A tyrosine on a beta strand of LptA, a bacterial lipopolysaccharide export protein, sat at the heart of this binding site, with hydrophobic neighbours around it and acidic residues to either side. The binder was a nanobody, numbered here sequentially along its chain. Every structure and effect described was computed, not measured.

The target sequence: MKRNKIIACCWALLTSCCCTTLWALESDADQPITIDSNTATYDDATSTSIYTGNVISIQGTIRVNSDKLVVYFLDGEADKLVFTGNKAKFKQTPSVGAEDVTGEALTGEYYPKKNLLVLIKEATVWQGNGTYSSDYIEYNSKSSVVKAGDNSTDAKRVHVLLKPKQKTPNDTGLKTDSKKNDDTSGKTSDQNLQ

The starting nanobody: EVQLLESGGGEVQPGGSLRLSCAASGFTFRIGRMSWYRQAPGKQREWVSTIFINGSTKYAESVKGRFTISRDNAKNTLYLQMSSLRAEDTAVYYCAARVLDFDTVKIIDYWGQGTLVTVKP

Co-folded model of the target and the binder:
Amino acid sequence: MKRNKIIACCWALLTSCCCTTLWALESDADQPITIDSNTATYDDATSTSIYTGNVISIQGTIRVNSDKLVVYFLDGEADKLVFTGNKAKFKQTPSVGAEDVTGEALTGEYYPKKNLLVLIKEATVWQGNGTYSSDYIEYNSKSSVVKAGDNSTDAKRVHVLLKPKQKTPNDTGLKTDSKKNDDTSGKTSDQNLQ
Amino acid sequence: EVQLLESGGGEVQPGGSLRLSCAASGFTFRIGRMSWYRQAPGKQREWVSTIFINGSTKYAESVKGRFTISRDNAKNTLYLQMSSLRAEDTAVYYCAARVLDFDTVKIIDYWGQGTLVTVKP
């Protein structure tokens, strides 16, 4: 029957959507952690492992590149991951189809059970049209909330750049032989959108 | 599959000696924290001794000076040398391994089946 072939196609699409939706809806913190590095050492007296040399740590969509990683275990589970580098860099895709959130710092602390990434010293987070710079940034990997700065008396000030969206014919999805008829307020940015 | 197989248990008189062995397979032995536990009839399992990856050792107070834990990484074998045995040392002795699983980044505990040590009154 012709409808059986159509049902098979719909089944394949539904299965693909369900698998994608399930992965996107689950927290990255519930996924297994993998680590790739040049060296690995486990100190069983302190329940810590130390990884050095082009370290790549992945948990779900969270990827961190660093020079060194220290994993602190509690009750057999990774409790705190401390990344260091010049700089340590992270990326996350917070939901299906969302733009990646990226960041960097000299030191990063990831708490999987808290969905918390703390960036320390020379920290920057890029999220959407925003750039957040501070010596202390908290990023919640589940809610995508960025909290920059601390209350110490010697803390550097927080710097935020929010780029406005350009209102051009190209922003309405029309990209054909259109000329630059854009509002002059975003003129320089429009040169690079193509 | 991880396996821990104890041997060397048996009957001994007070003041006697026994050497327990634990043959290990299915993990990288030299990077496992190894321990002995024991369980007397009607009692909870209690910690006896641990040998760490770096070779340092710790002992329960009740066995200090009488028991010696050691490991042979080339043979994947853990040992417990027991001396000056007492009636209260009568128990089933268990080998245990605490291992970081690099594939899952989790610390996993493995247990042997145990070997019976009986010290006659």

In the starting model, the nanobody's CDR3 loop laid Leu100, Phe102, Val105 and Ile107 across the target patch containing that tyrosine, Tyr42, along with Tyr51 and Phe73. Binder Lys106 paired with target Glu77, while Arg33 in CDR1 and Phe52 and Ile53 in CDR2 gathered around target Asp44. This design was the first baseline, meaning the best design so far.

Trial 1 swapped isoleucine 53 to lysine and lysine 106 to histidine, and the predicted change in binding was a decrease. Ile53 had rested against target Tyr42 and Asp44, and Lys106 had formed a salt bridge with target Glu77. The variant could not be placed reliably, but histidine, being mostly uncharged, would probably be a poorer partner for glutamate.

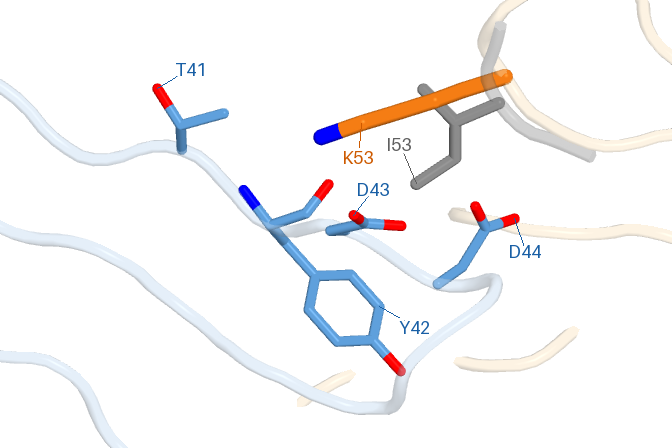
Isoleucine 53 (gray) to lysine (orange), overlaid on the earlier pose beside target Tyr42 and Asp44 (blue). Dashes in these pictures mark polar contacts in a single prediction; the discussion ignores those that don't recur across predictions.

Following the swaps of phenylalanine 52, isoleucine 53 and isoleucine 107 to leucine in trial 2, the nanobody was predicted to bind far more strongly. Leu52 only grazed target Asp44 and Ala45, and Leu53 left target Tyr42 but kept its backbone hydrogen bond to Asp44. Leu107 preserved the packing against target Tyr42, Phe73 and Gly76, and the backbone bond to Gly76.

Meanwhile, binder Arg33 went from merely leaning on Asp44 to forming a salt bridge and backbone hydrogen bond with it, and also bonded to target Ser47. A slimmer residue 52 may have let the arginine settle, though no swap was tested alone. This became the baseline.

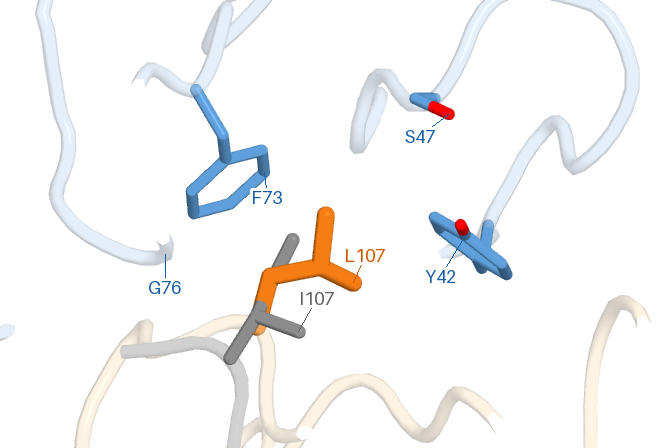
Isoleucine 107 to leucine, with target Tyr42, Ser47, Phe73 and Gly76.

After trial 3 changed leucine 52 to tyrosine and leucine 53 to valine, the modelled affinity was much lower. Val53 kept leucine's contacts, and Tyr52 pressed against target Asp44 and Ala45, but binder Arg33 lost its salt bridge and hydrogen bonds to Asp44. This echoed the starting design, suggesting that a ring at 52 crowded the arginine.

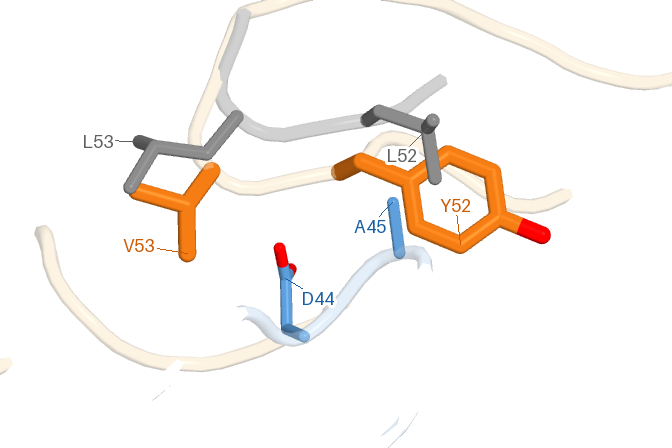
Leucine 52 to tyrosine and leucine 53 to valine, beside target Asp44 and Ala45.

The trial 4 variant, with arginine 33 to serine, phenylalanine 102 to alanine and threonine 104 to aspartate, was expected to lose a great deal of affinity. Ser33 still hydrogen-bonded to target Asp44 but had no charge to offer. Ala102 gave up the ring's hold on target Ala40, Thr41, Tyr42 and Tyr51. New contacts from Asp104 to target Pro32 and Ile33 evidently did not compensate.

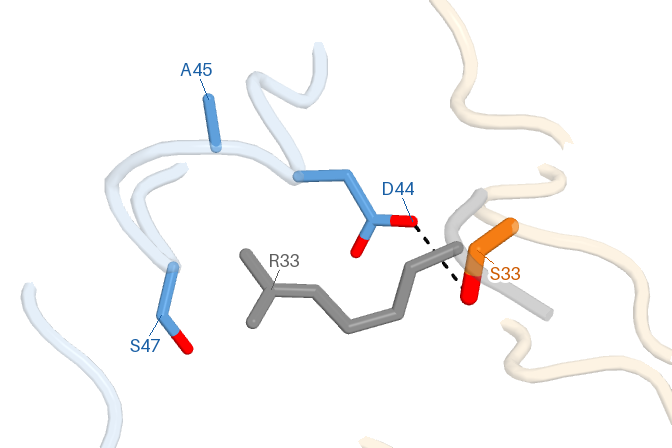
Arginine 33 to serine, with target Asp44, Ala45 and Ser47.

For asparagine 54 to tyrosine and phenylalanine 102 to tyrosine, in trial 5, the prediction was much weaker binding. Asn54 had made no lasting contact, whereas Phe102 had lain against the target's strands, where an added hydroxyl might be hard to accommodate. With no trustworthy model of the complex, that remained a guess.

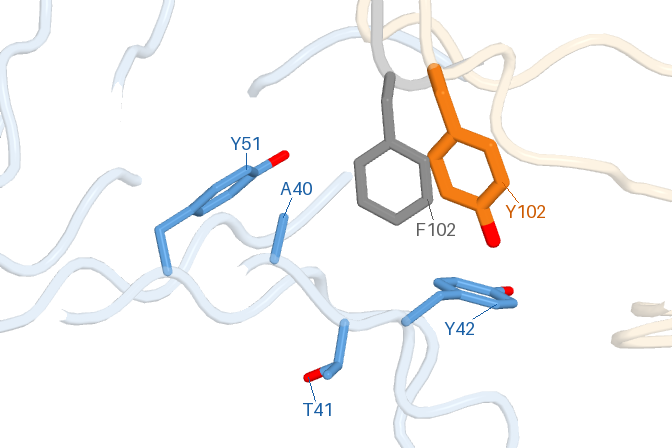
Phenylalanine 102 to tyrosine, overlaid on the earlier pose near target Ala40, Thr41, Tyr42 and Tyr51.

Trial 6 combined arginine 33 to tyrosine, asparagine 54 to arginine and leucine 107 to phenylalanine, giving a large decrease in computed binding. The variant's position on the target was uncertain. Tyrosine could not have reproduced the salt bridge to target Asp44, and phenylalanine may have been too bulky for leucine's place beside target Tyr42 and Phe73.

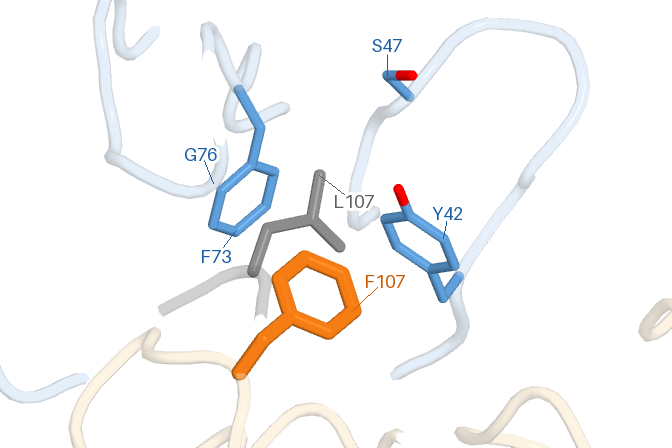
Leucine 107 to phenylalanine, with target Tyr42, Phe73 and Gly76.

Following leucine 52 to asparagine, leucine 100 to glycine and valine 105 to arginine in trial 7, predicted binding was far weaker. Leu100 had covered target Tyr42, Ser49 and Phe73, and Val105 had met target Ile33, Ile35 and Phe73. No dependable arrangement emerged, plausibly because the swaps stripped a side chain from this oily patch and pushed a charge into it.

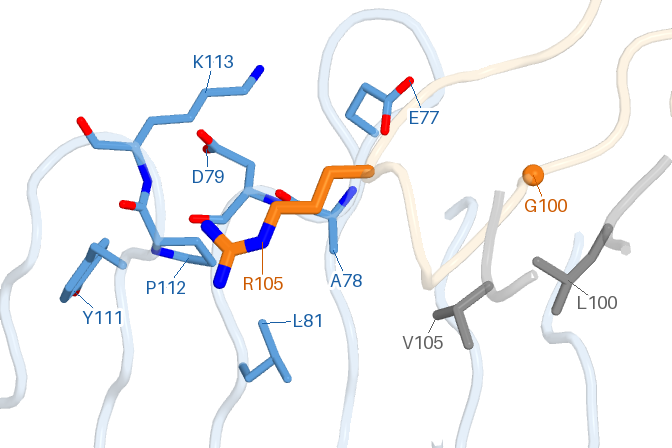
Valine 105 to arginine and leucine 100 to glycine, overlaid on the earlier pose, with target Glu77, Ala78, Asp79 and Tyr111.

After phenylalanine 102 to tyrosine and lysine 106 to histidine in trial 8, the computed affinity was much lower. Tyr102 still touched target Ala40 and Tyr51 but no longer Thr41 or Tyr42, and His106 let go of target Glu77. Both swaps had appeared in earlier losing variants, and either the poorer ring fit or the missing salt bridge could have been responsible.

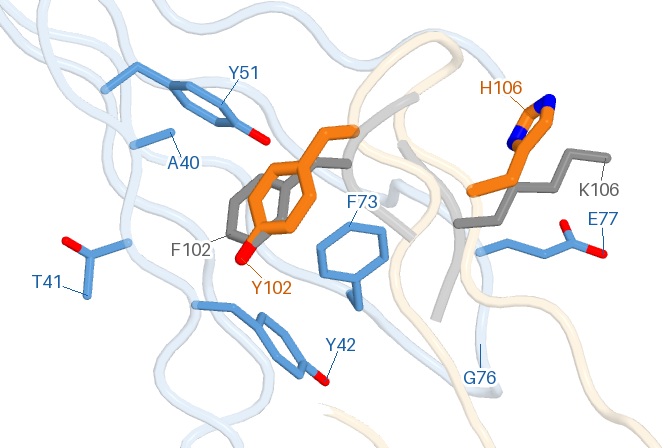
Phenylalanine 102 to tyrosine and lysine 106 to histidine, with target Ala40, Tyr42, Tyr51 and Glu77.

The trial 9 variant, with leucine 100 to phenylalanine and phenylalanine 102 to tryptophan, was predicted to gain affinity. The target partners stayed the same: Tyr42, Ser49 and Phe73 for Phe100, and Ala40, Thr41, Tyr42 and Tyr51 for Trp102. Broader, flat side chains probably covered this aromatic surface more fully, though their separate contributions were unknown. Both swaps were carried into the baseline.

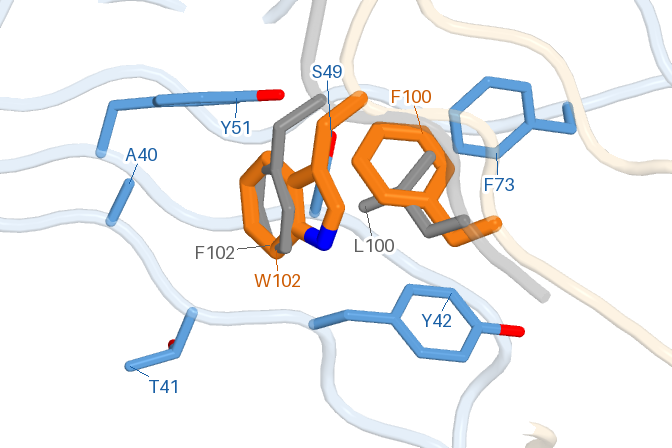
Leucine 100 to phenylalanine and phenylalanine 102 to tryptophan, with target Ala40, Tyr42, Tyr51 and Phe73.

When trial 10 changed glycine 32 to alanine and lysine 106 to arginine, the nanobody was expected to bind much less strongly. Arg106 kept the salt bridge to target Glu77. Ala32 lost glycine's faint touch on target Asp44, and neighbouring Arg33 lost its backbone hydrogen bond there. Glycine may have allowed a useful loop shape, but these small shifts hardly explained so large a drop.

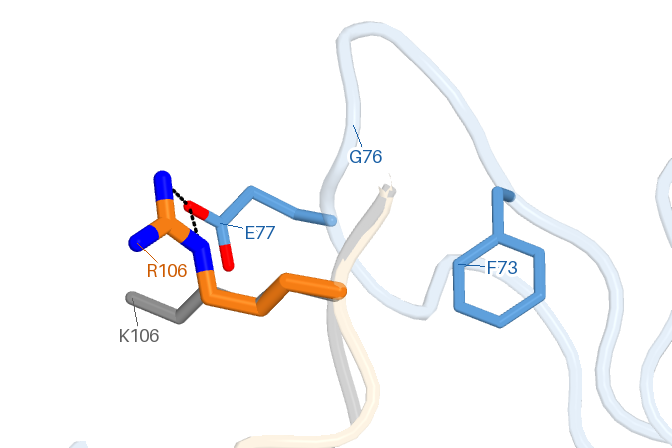
Lysine 106 to arginine, with target Phe73, Gly76 and Glu77.

Trial 11 swapped glycine 32 to tyrosine, arginine 33 to lysine and phenylalanine 100 to isoleucine, and modelled binding decreased. Tyr32 reached target Tyr42, but Ile100 lost target Ser49, and binder Leu53 lost its backbone bond to target Asp44. Lys33, although positive, formed no salt bridge with Asp44, hinting that arginine's shape mattered as well as its charge.

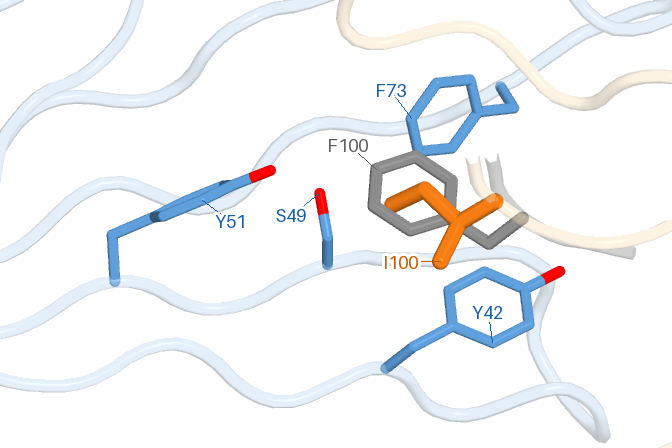
Phenylalanine 100 to isoleucine, with target Tyr42, Ser49, Tyr51 and Phe73.

Following valine 105 to leucine and leucine 107 to threonine in trial 12, the nanobody was predicted to bind more weakly. Leu105 held on to target Ile35 but lost Phe73. Thr107 kept the backbone bond to target Gly76 but no longer nestled against that residue. Both side chains seemed to fit the hydrophobic surface less closely, one being longer and the other shorter and more polar.

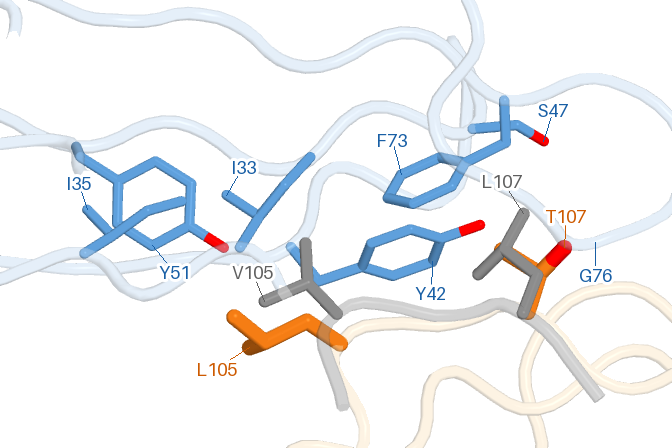
Valine 105 to leucine and leucine 107 to threonine, with target Ile35, Tyr42, Phe73 and Gly76.

After arginine 33 to lysine and leucine 53 to glutamine in trial 13, the expected affinity was far lower. Gln53 retained the backbone bond to target Asp44. Lys33 bonded to Asp44's backbone but lacked the salt bridge and the bond to target Ala45. Arginine's forked tip can donate hydrogen bonds over a wider span than lysine's amine, which may have suited this loop.

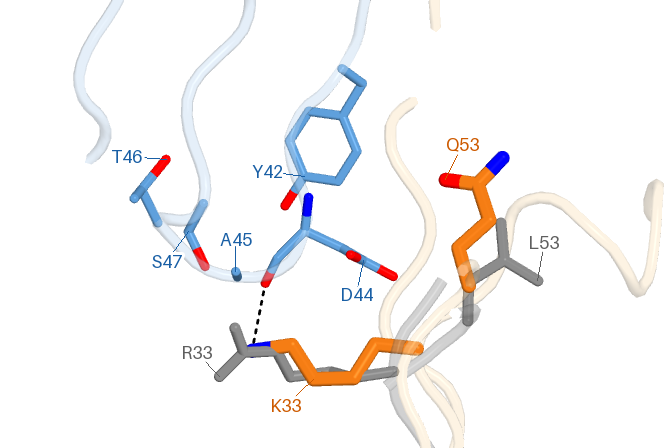
Arginine 33 to lysine and leucine 53 to glutamine, with target Tyr42, Asp44 and Ala45.

The trial 14 variant, with arginine 33 to alanine and lysine 106 to arginine, was predicted to lose affinity. Ala33 kept only the backbone bond to target Asp44, while Arg106 again paired with target Glu77. The missing side chain at 33 was the likelier cause, although the contacts did not explain why this variant suffered less than that of trial 10.

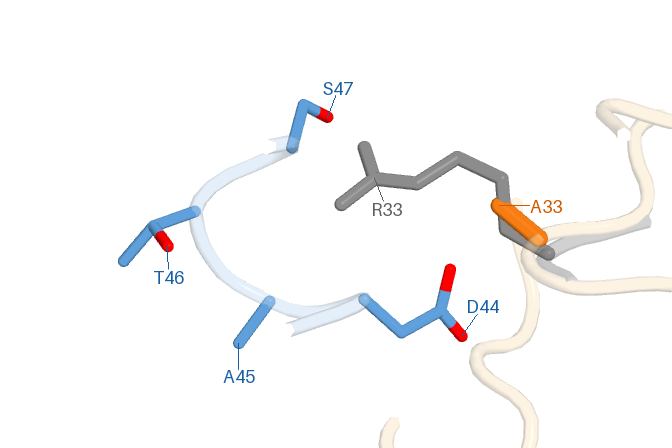
Arginine 33 to alanine, with target Asp44, Ala45, Thr46 and Ser47.

With arginine 33 to histidine and leucine 107 to glycine, the trial 15 nanobody was computed to bind much less strongly. It found no convincing position on LptA. Histidine was presumably too short and too weakly charged to replace arginine at target Asp44, and glycine had no side chain to set against target Tyr42 and Phe73.

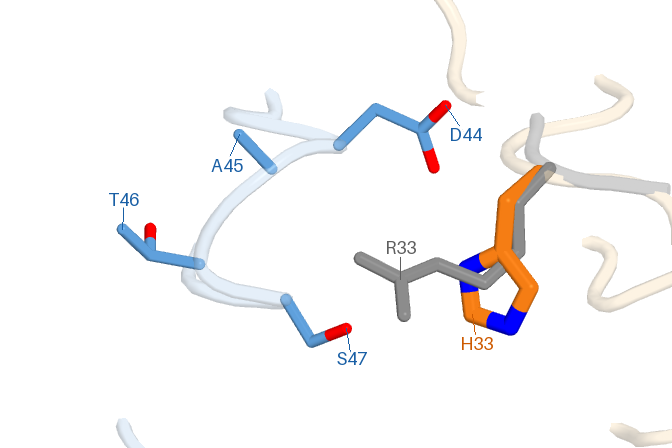
Arginine 33 to histidine, overlaid on the earlier pose beside target Asp44, Ala45 and Ser47.

Trial 16 swapped glycine 32 to aspartate, valine 105 to threonine and leucine 107 to tyrosine, for a large decrease in predicted binding. The nanobody sat differently: Asp32 formed a salt bridge with target Lys91, Tyr107 hydrogen-bonded to target Asp100, and Thr105 made no consistent contact. An acid near target Asp44 and hydroxyls on the hydrophobic patch may have disfavoured the original arrangement.

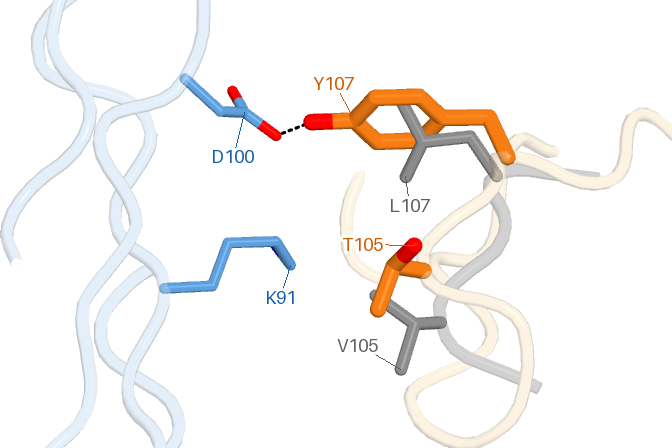
Leucine 107 to tyrosine and valine 105 to threonine, with the old binder overlaid on the new pose near target Lys91 and Asp100.

The best design overall came from trial 9 and was predicted to bind far more strongly than the start. It carried Leu52, Leu53 and Leu107 from trial 2, plus Phe100 and Trp102.

Its sequence: EVQLLESGGGEVQPGGSLRLSCAASGFTFRIGRMSWYRQAPGKQREWVSTILLNGSTKYAESVKGRFTISRDNAKNTLYLQMSSLRAEDTAVYYCAARVFDWDTVKLIDYWGQGTLVTVKP

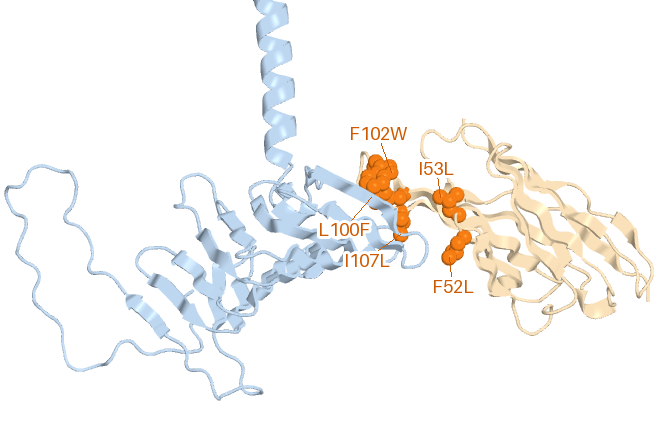
The final complex, with LptA in pale blue, the nanobody in pale orange and side chains that differ from the start as orange spheres.

Taken together, the predictions favoured a hydrophobic CDR3 flanked by positive charges, though swaps always came in groups, so each position's role was inferred. The target's strands around Tyr42, Tyr51 and Phe73 were best matched by phenylalanine at binder position 100 and tryptophan at 102, with valine at 105 and leucine at 107. Target Asp44 was best served by arginine at 33, alongside glycine at 32 and leucines at 52 and 53, and target Glu77 by lysine at 106. The things to avoid, in these models, were replacing Arg33 even with lysine, putting a ring at 52, tyrosine at 102 or histidine at 106, and trimming the hydrophobic CDR3 side chains or making them polar.